# Designing a minibinder against TsaB

The target is TsaB from Acidobacteriaceae, a protein involved in making the tRNA modification threonylcarbamoyladenosine. The binding site is a mostly helical surface where nonpolar side chains lie among charged ones, and the binder is a helical miniprotein of 63 residues. All structures and binding changes here come from computer prediction, not laboratory measurement.

Target sequence: MKLLLINTCGAEGSFALADTANAGEIQLVTMPGRSASERLVAELRLALAAAEWKVAEVEAIAVVTGPGSFTGVRVGLSVAKGLSEASGAALIAISRLELLASVASQSMVPKPNVVCALLDAGRGEFYCGRYRDGDPLGEKLLSLDGALVAAGESDLIVFCEDAVERALAGILPATRIPEPNSADALQMALLHFQQGEIADSATLDANYLRRTDAEIFSSPPR

Starting binder sequence: KRAQDLEAVLDGLAELGPDTTDEEITEREAELIEKYANDFPLLKEFIEANVEAVRRADRERAQ

Modelled complex:
């Protein structure tokens, strides 16, 4: 099975070509997130040529939908949705918070029961995802105090950013890992595909945890 | 036709570089949309977004 995996949500953008039929062969290409919008197509063509793939052979496209920078998230979504629509490849949406939690827990023995993933949301706020045995307990935008409460109720707290490290320093034990790239998304993408968790390319949108409805005059979320 | 058309779209977009004039970029965008994306609104949006990214990078280099 040939997959294309895309993560442009963080400071570094990447995509990966993965073929599960060839002992899990993976070709990872990375680029600075600030240049992903202009470079991704050219790099993708080079990678497809090097792998001797046709776009038609891609059976699934997985895209990390955020949360993250608005521009970076939209780059990955644009590519994934456009290619999925035109090729008929299955579209798989991956939460960036869930990916962080999954990567951190994959090699742990025993596996933690509840994992809390934290990302910097700016302005003293944090994106927080909590997962029990991989199943979502919720993804929220929280204040520092709210994030500390959610983290304190969890068995593993994971992050990948300096801003989160500074916020947690001396307060809670937490695990820092490198930010997950597109190759790190392979196992989660395969699980979603096998379970029939396929996104609709026409309706898939970014994971906007700040997506406030008509209450735009409400106080900032906590 | 869908998958074969995607190879042509990716090739056409990948050829856009710092030496491509604004006029050539406009012609390439229109050609790719007309030939390959009339029935694929998300593919059209992808082509348009990629072209705008190339133009933005060109403007930034000119500063």
């Amino acid at each position: 099975m040939k997959l294309l995996l895309i993560n442009t949500c963080g400071a570094e953008g990447s995509f990966a070509l993965a073929d599960t039929a060839n002992a899990g062969e993976i070709q990872l290409v990375t680029m600075p997130g600030r240049s992903a919008s202009e470079r991704l197509v050219a790099e993708l063509r080079l990678a497809l040529a090097a792998a001797e793939w046709k776009v038609a052979e891609v059976e699934a496209i997985a895209v990390v939908t955020g949360p993250g920078s608005f521009t970076g998230v939209r780059v990955g979504l644009s590519v994934a949705k456009g290619l999925s629509e035109a090729s008929g490849a299955a579209l798989i949406a991956i939460s960036r918070l869930e990916l962080l939690a999954s990567v951190a827990s994959q090699s742990m023995v025993p596996k933690p029961n509840v994992v809390c993933a934290l990302l910097d949301a700016g302005r003293g706020e944090f994106y927080c995802g909590r997962y029990r045995d991989g199943d979502p307990l919720g993804e929220k935008l929280l204040s520092l105090d709210g994030a500390l409460v959610a983290a304190g109720e969890s068995d593993l707290i994971v992050f990948c950013e300096d801003a989160v490290e500074r916020a947690l320093a001396g307060i809670l034990p937490a695990t820092r890992i490198p930010e997950p790239n597109s190759a790190d998304a392979l196992q989660m993408a395969l699980l979603h595909f096998q379970q029939g968790e396929i996104a609709d390319s026409a309706t898939l949108d970014a994971n906007y945890l700040r997506r406030t409805d008509a209450e735009i005059f409400s106080s900032p979320p906590r | 036709k869908r998958a074969q058309d995607l190879e042509a779209v990716l090739d056409g977009l990948a050829e856009l570089g710092p030496d491509t004039t604004d006029e050539e970029i406009t012609e390439r965008e229109a050609e790719l949309i007309e030939k390959y994306a009339n029935d694929f609104p998300l593919l059209k949006e992808f082509i348009e977004a990629n072209v705008e990214a190339v133009r933005r990078a060109d403007r930034e280099r000119a500063q």

At the start, binder helix 1 lies against target residues including Arg45, Val55 and Ala86, while helix 3 runs from target Glu85 past Ser78 to Glu38. Each round makes swaps in the working design, the best binder so far.

## Round 1

Here p.Glu7Tyr + p.Arg56Leu sharply lowers predicted binding. In helix 1, binder Glu7 forms a salt bridge with target Arg45 and a hydrogen bond to the backbone of target Val55. Binder Arg56, in helix 3, only grazes target Ser37.

The variant cannot be placed reliably on the target. Tyrosine lacks the charge that pairs with Arg45, a plausible cause, though neither swap is tested alone. The starting binder remains the working design.

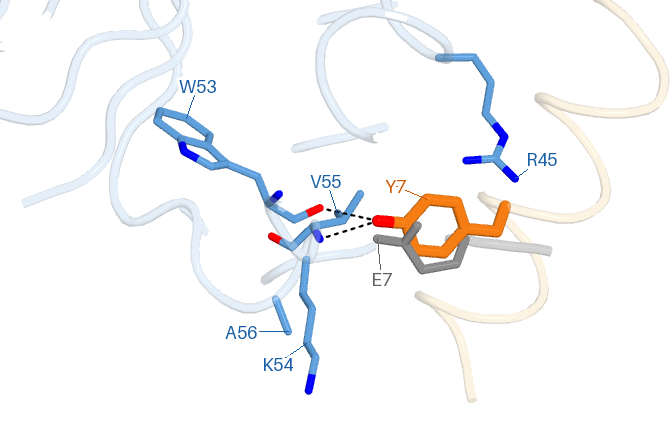
The p.Glu7Tyr swap near target Arg45 and Val55, with the old side chain in gray, the new one in orange and target residues in blue. Here and below, any dashes link polar atoms that lie close in one sampled model; some don't hold up in repeat predictions, and the text doesn't count them.

## Round 2

The predicted binding call for p.Leu42Pro + p.Asn50Gln is a large loss. Binder Leu42, near the start of helix 3, rests against target Lys81, Glu85 and Ser201, and its backbone hydrogen-bonds to Glu85. Pro42 keeps only the packing against Glu85, and neighboring binder Leu43 loses both its own backbone bond to Glu85 and its contact with target Ala86.

Proline has no amide hydrogen to donate, which probably disrupts this anchor. Binder Gln50 stays against target Val41 and adds a hydrogen bond to target Ser78, but the pair is dropped.

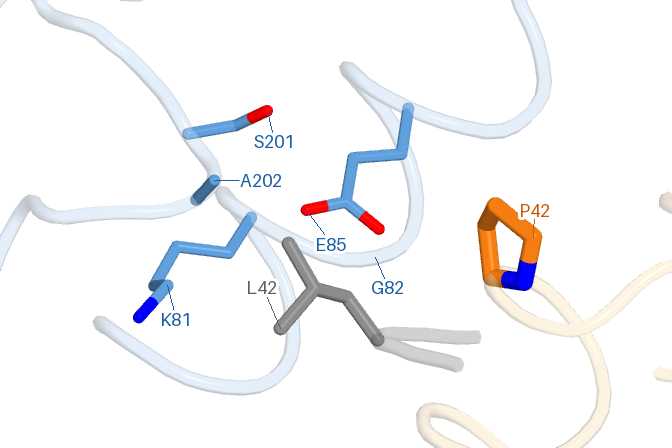
The p.Leu42Pro swap beside target Lys81, Glu85 and Ser201.

## Round 3

With p.Arg2Lys + p.Leu10His on the binder, modelled binding is far down against the working design. In helix 1, binder Arg2 contacts target Ala86, while Leu10 sits loosely among target Val41, Arg45, Leu48, Val55 and Leu83. No dependable bound arrangement emerges for the variant. A polar histidine may suit those largely nonpolar surroundings poorly, although Lys2 could contribute. Neither swap is kept.

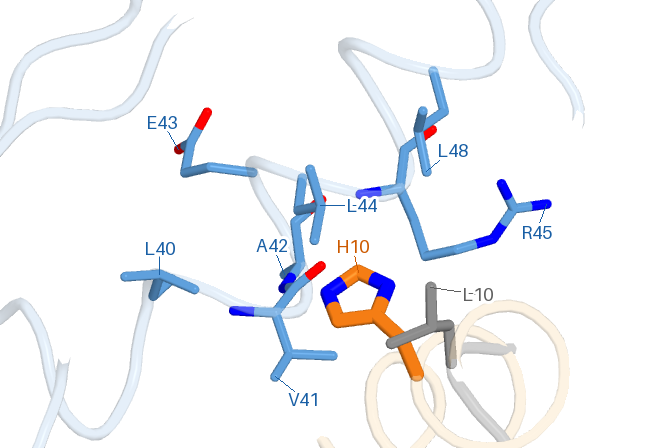
The p.Leu10His swap, laid onto the earlier design's pose, near target Val41, Arg45 and Leu48.

## Round 4

For p.Phe46Met + p.Asn50Gln, the computed binding outlook is positive. In the middle of helix 3, binder Phe46 lies against target Val41, Ser78 and Val79. Met46 gives up Val41, keeps the others and reaches target Gly82 and Leu83. Binder Gln50 retains the Val41 contact of Asn50 and adds hydrogen bonds to the backbone of target Ser37 and Glu38.

Flexible methionine may follow the target helix better than a rigid ring, and glutamine reaches farther than asparagine. Both swaps enter the working design. Since Gln50 also appears in round 2, proline looks the likelier cause of that loss.

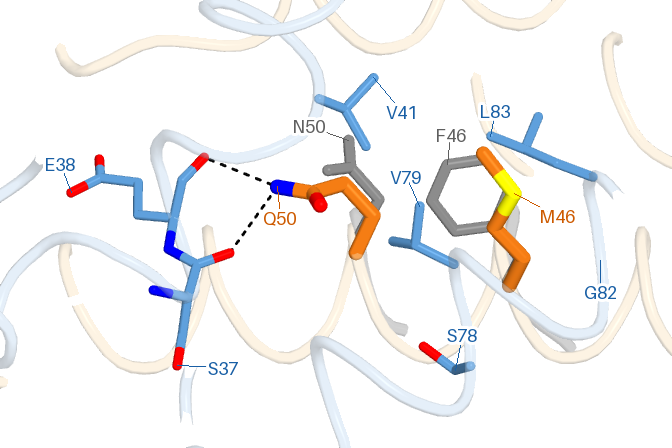
The p.Phe46Met + p.Asn50Gln swaps with target Ser37, Glu38, Val41, Ser78, Val79, Gly82 and Leu83.

## Round 5

Here p.Leu43Ser + p.Arg56Lys greatly lowers expected binding. Binder Leu43 contacts target Ala86 and bonds through its backbone to target Glu85, whereas binder Arg56 now just brushes target Thr71. The variant's position on the target is uncertain. Serine removes nonpolar bulk and favors helices less than leucine, so it may loosen the start of helix 3. The working design is unchanged.

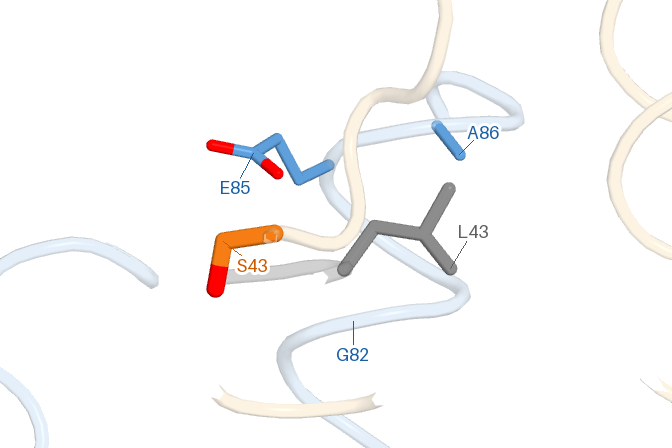
The p.Leu43Ser swap, overlaid on the earlier design's pose, with target Gly82, Glu85 and Ala86.

## Round 6

The computed binding call for p.Asp11Phe + p.Phe40Ile is a heavy loss. In helix 1, binder Phe11 still leans on target Arg45 but cannot replace the salt bridge made by Asp11. In the loop before helix 3, binder Phe40 covers target Glu85 and Ala86, while Ile40 reaches only Glu85.

The backbone bond from binder Leu43 to Glu85 also disappears. These losses apparently outweigh a new contact between binder Arg56 and target Thr71, and both swaps are discarded.

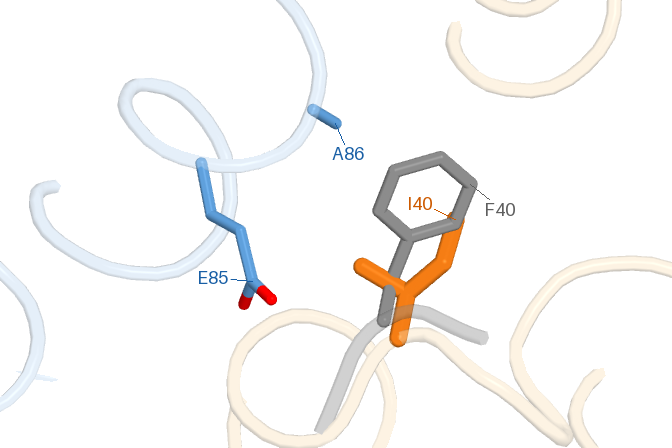
The p.Phe40Ile swap next to target Glu85 and Ala86.

## Round 7

With p.Leu6Glu + p.Ala57Ser on the binder, predicted binding falls far below that of the working design. Binder Leu6, in helix 1, nestles among target Val55, Leu83, Ala86 and Ser87, and binder Ala57, late in helix 3, meets target Glu38. The variant has no trustworthy pose to inspect, but burying a charge in the mostly nonpolar patch around position 6 would probably be costly. Neither swap carries forward.

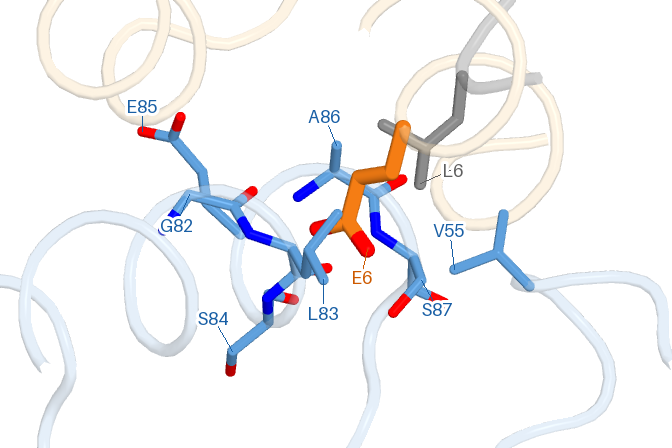
The p.Leu6Glu swap, placed on the earlier design's pose, among target Val55, Leu83, Ala86 and Ser87.

## Round 8

For p.Phe40Met + p.Ala49Val, the predicted binding outlook is positive. Binder Met40 preserves the loop's contacts with target Glu85 and Ala86. In helix 3, binder Ala49 hardly reaches target Ser78, whereas Val49 sits against both Ser78 and Val75. A salt bridge also forms between binder Glu52 and target Arg74.

Valine seems to fill space that alanine leaves open, though the gain cannot be assigned to either swap alone. Both join the working design.

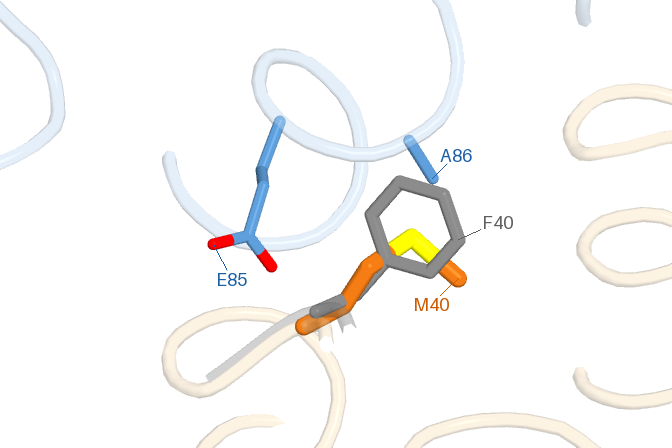
The p.Phe40Met swap beside target Glu85 and Ala86.

## Round 9

Here p.Leu10Asn + p.Val49Tyr lowers modelled binding steeply. Binder Leu10 now rests on target Val55, and Asn10 makes only glancing contact in that area. Binder Tyr49 leaves target Val75, lies against Arg74, Ser78 and Pro221, and hydrogen-bonds to Arg74. Binder Gln50 gains contact with target Val79, but binder Glu52 loses its salt bridge to Arg74.

A polar residue at position 10, the missing salt bridge or both may outweigh the added contacts. The pair is set aside.

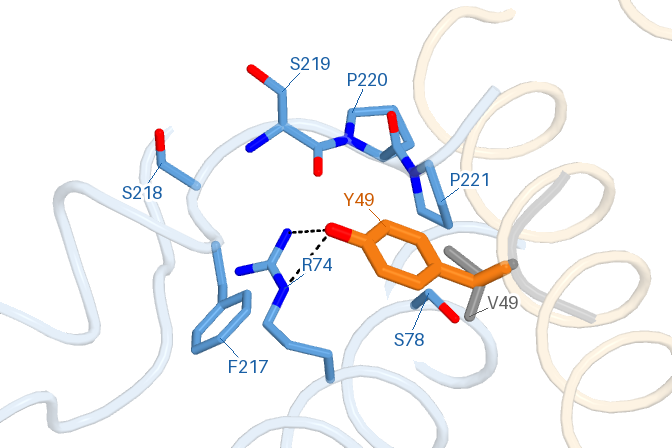
The p.Val49Tyr swap with target Arg74, Ser78 and Pro221.

## Round 10

The predicted binding call for p.Leu10Ser + p.Leu42Phe is a large loss. Binder Phe42 keeps the interactions of Leu42 and adds target Ala202, while binder Arg56 gains packing and a hydrogen bond with target Thr71.

Helix 1 fares worse. Binder Ser10 no longer reaches target Val55, binder Glu7 loses its hydrogen bond and packing there, and binder Ala14 loses touch with target Arg45. This suggests that small, polar serine leaves the helix poorly seated. The working design stays as it is.

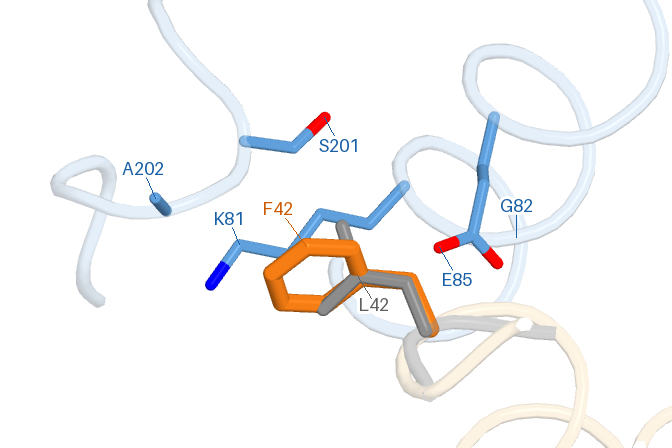
The p.Leu42Phe swap near target Lys81, Glu85, Ser201 and Ala202.

## Round 11

With p.Leu13Tyr + p.Glu52Asp on the binder, computed binding is sharply down from the working design. In helix 1, binder Tyr13 contacts target Val41 as Leu13 does. Binder Asp52 keeps the charge of glutamate but loses the salt bridge to target Arg74, presumably because it is shorter.

The binder also shifts, taking its Ala14 off target Ala42 and Arg45. Binder Asp58 moves away from the like-charged target Glu38, but any relief appears insufficient. Either swap could drive the shift, and neither is kept.

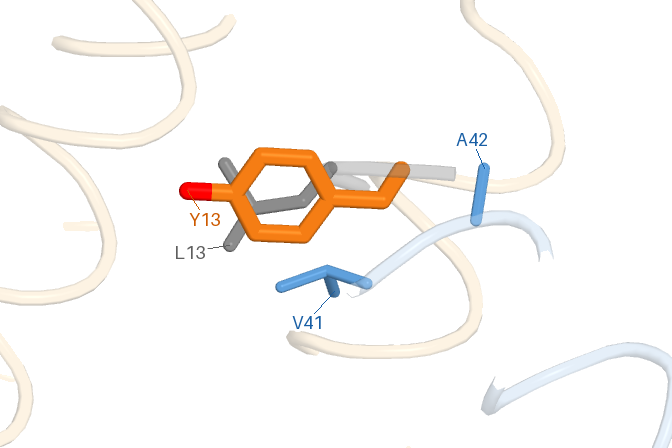
The p.Leu13Tyr swap beside target Val41 and Ala42.

## Round 12

For p.Leu10Val + p.Val49Glu, the modelled binding outlook is roughly neutral. Binder Val10 holds on to target Val55 and also meets Arg45, and binder Glu7 gains contact with target Lys54. Binder Glu49 gives up target Val75, keeps Ser78 and forms a salt bridge with Arg74, while binder Glu52 loses its own.

One acid seems to stand in for another, and position 10 appears to tolerate a smaller side chain that is still nonpolar. With no clear gain, the swaps are not adopted.

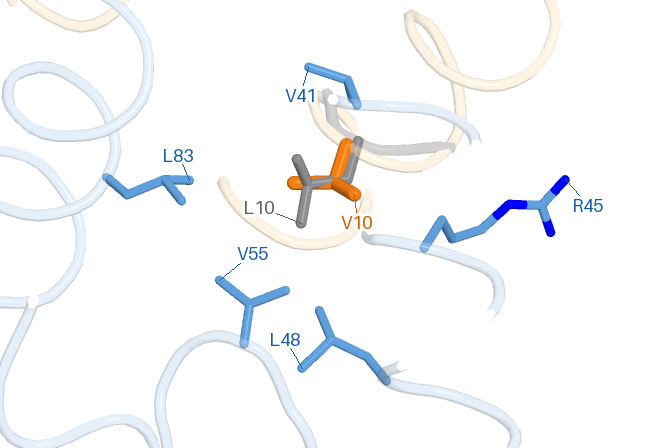
The p.Leu10Val swap among target Val41, Arg45, Leu48, Val55 and Leu83.

## Round 13

Here p.Leu42Ala + p.Gln50Asn keeps predicted binding about steady. Binder Ala42 loses target Ser201 but retains Lys81 and Glu85, including the backbone hydrogen bond. Binder Asn50 stays on target Val41 without bonding to the backbone of Ser37 and Glu38.

Unless the swaps offset each other, the backbone at position 42 matters more than side-chain size, and the gain in round 4 may owe more to Met46 than to Gln50. The working design keeps Leu42 and Gln50.

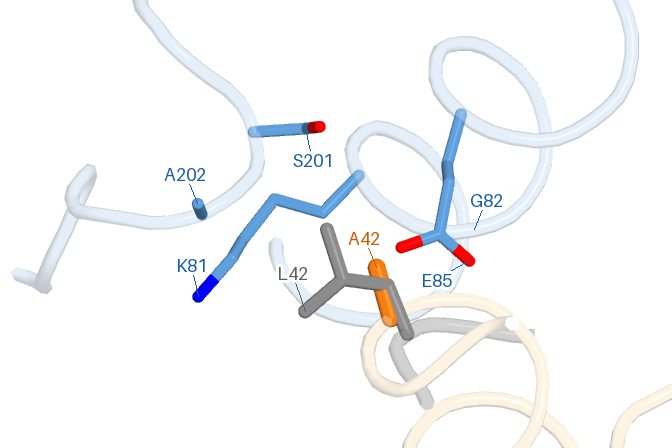
The p.Leu42Ala swap with target Lys81, Glu85 and Ser201.

## Round 14

The computed binding call for p.Pro41His + p.Ala57Glu is a severe loss. Binder Pro41 opens helix 3 and only skims target Glu85, while binder Ala57 sits against target Glu38. The variant finds no reliable placement, so any explanation is tentative. Glu57 would bring a larger, negative side chain up to Glu38, and removing proline could alter how the helix begins. Both swaps are dropped.

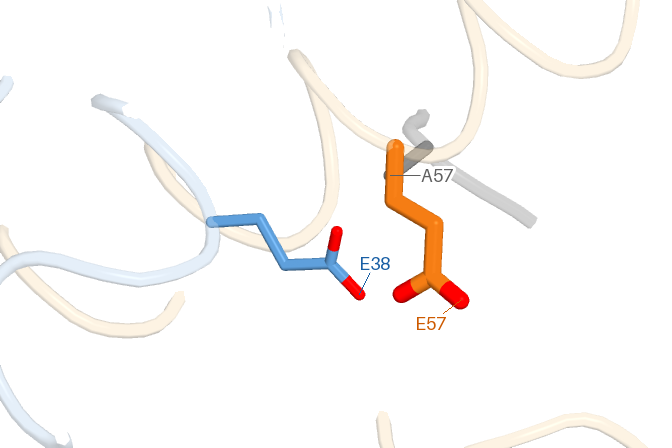
The p.Ala57Glu swap, superposed on the earlier design's pose, next to target Glu38.

## Round 15

With p.Leu42Phe + p.Arg56Glu on the binder, expected binding is about flat against the working design. Binder Phe42 again preserves the contacts of leucine and adds target Ala202. Binder Arg56 is at the very edge of contact with target Thr71, and Glu56 has no stable partner.

That Phe42 is tolerated here points further to Ser10 as the problem in round 10. The working design does not change.

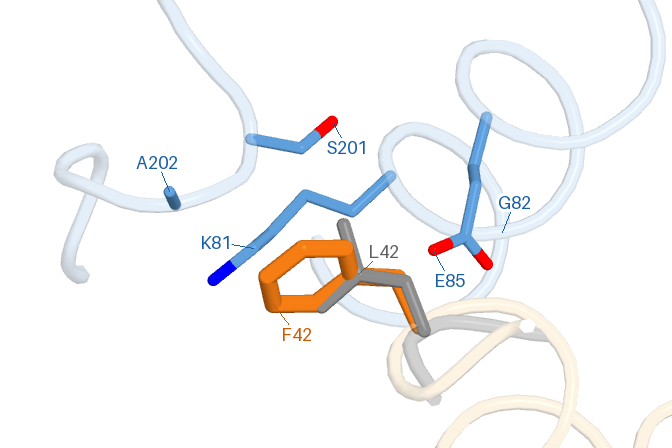
The p.Leu42Phe swap alongside target Lys81, Gly82, Glu85, Ser201 and Ala202.

## Round 16

For p.Glu7Gln + p.Leu43Phe, the predicted binding outlook is negative. Binder Gln7 loses the salt bridge to target Arg45, along with the hydrogen bond and packing at target Val55. Binder Phe43 keeps its backbone bond to target Glu85 and adds contacts with Gly82 and Ala86.

Glutamine is close to glutamate in size, so the result suggests, as round 1 does, that charge matters at position 7. The decline is less severe than in that round, but neither swap is retained.

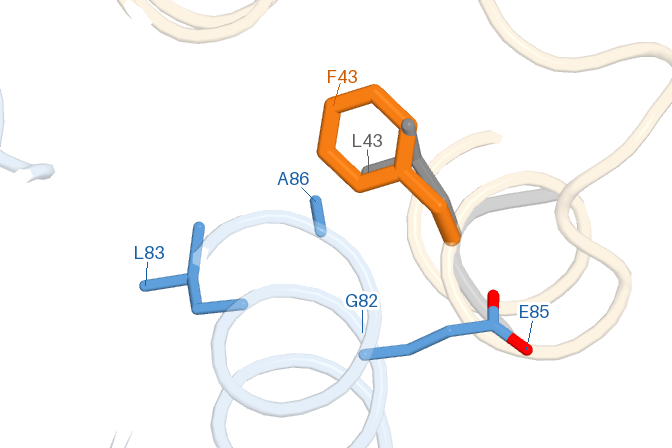
The p.Leu43Phe swap near target Gly82, Leu83, Glu85 and Ala86.

## The final design

The best design overall is the one from round 8, carrying p.Phe40Met + p.Phe46Met + p.Ala49Val + p.Asn50Gln. It is predicted to bind far better than the starting binder, and its interface is modelled with confidence.

Final binder sequence: KRAQDLEAVLDGLAELGPDTTDEEITEREAELIEKYANDMPLLKEMIEVQVEAVRRADRERAQ

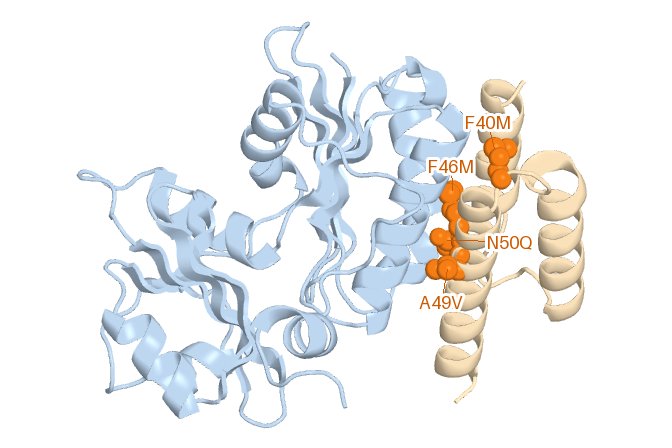
The whole final complex, with the target in pale blue, the binder in pale orange and side chains that differ from the start as orange spheres.

## What this target wants from a binder

On binder helix 1, the predictions favor nonpolar side chains facing target Val55: leucine at position 6, and leucine or valine at 10. They also favor acids at 7 and 11 to pair with target Arg45, with binder Leu13 and Ala14 covering target Val41 and Ala42.

In the binder's loop and helix 3, they favor methionine at 40 and 46, a bulky nonpolar residue at 43, and a backbone at 42 and 43 that can hydrogen-bond to target Glu85. Position 42 appears to accept alanine, leucine or phenylalanine. Farther along, the preferred arrangement has binder Val49 against target Val75 and Ser78, glutamine or asparagine at 50, and a glutamate within reach of target Arg74, supplied from position 52 or alternatively 49.

Because the swaps come in pairs, warnings about single residues are inferences. The predictions argue against polar residues at binder positions 6, 10 and 43, loss of the acid at 7 or 11, proline at 42, tyrosine at 13 together with aspartate at 52, and anything larger or more polar than alanine at 57, beside target Glu38.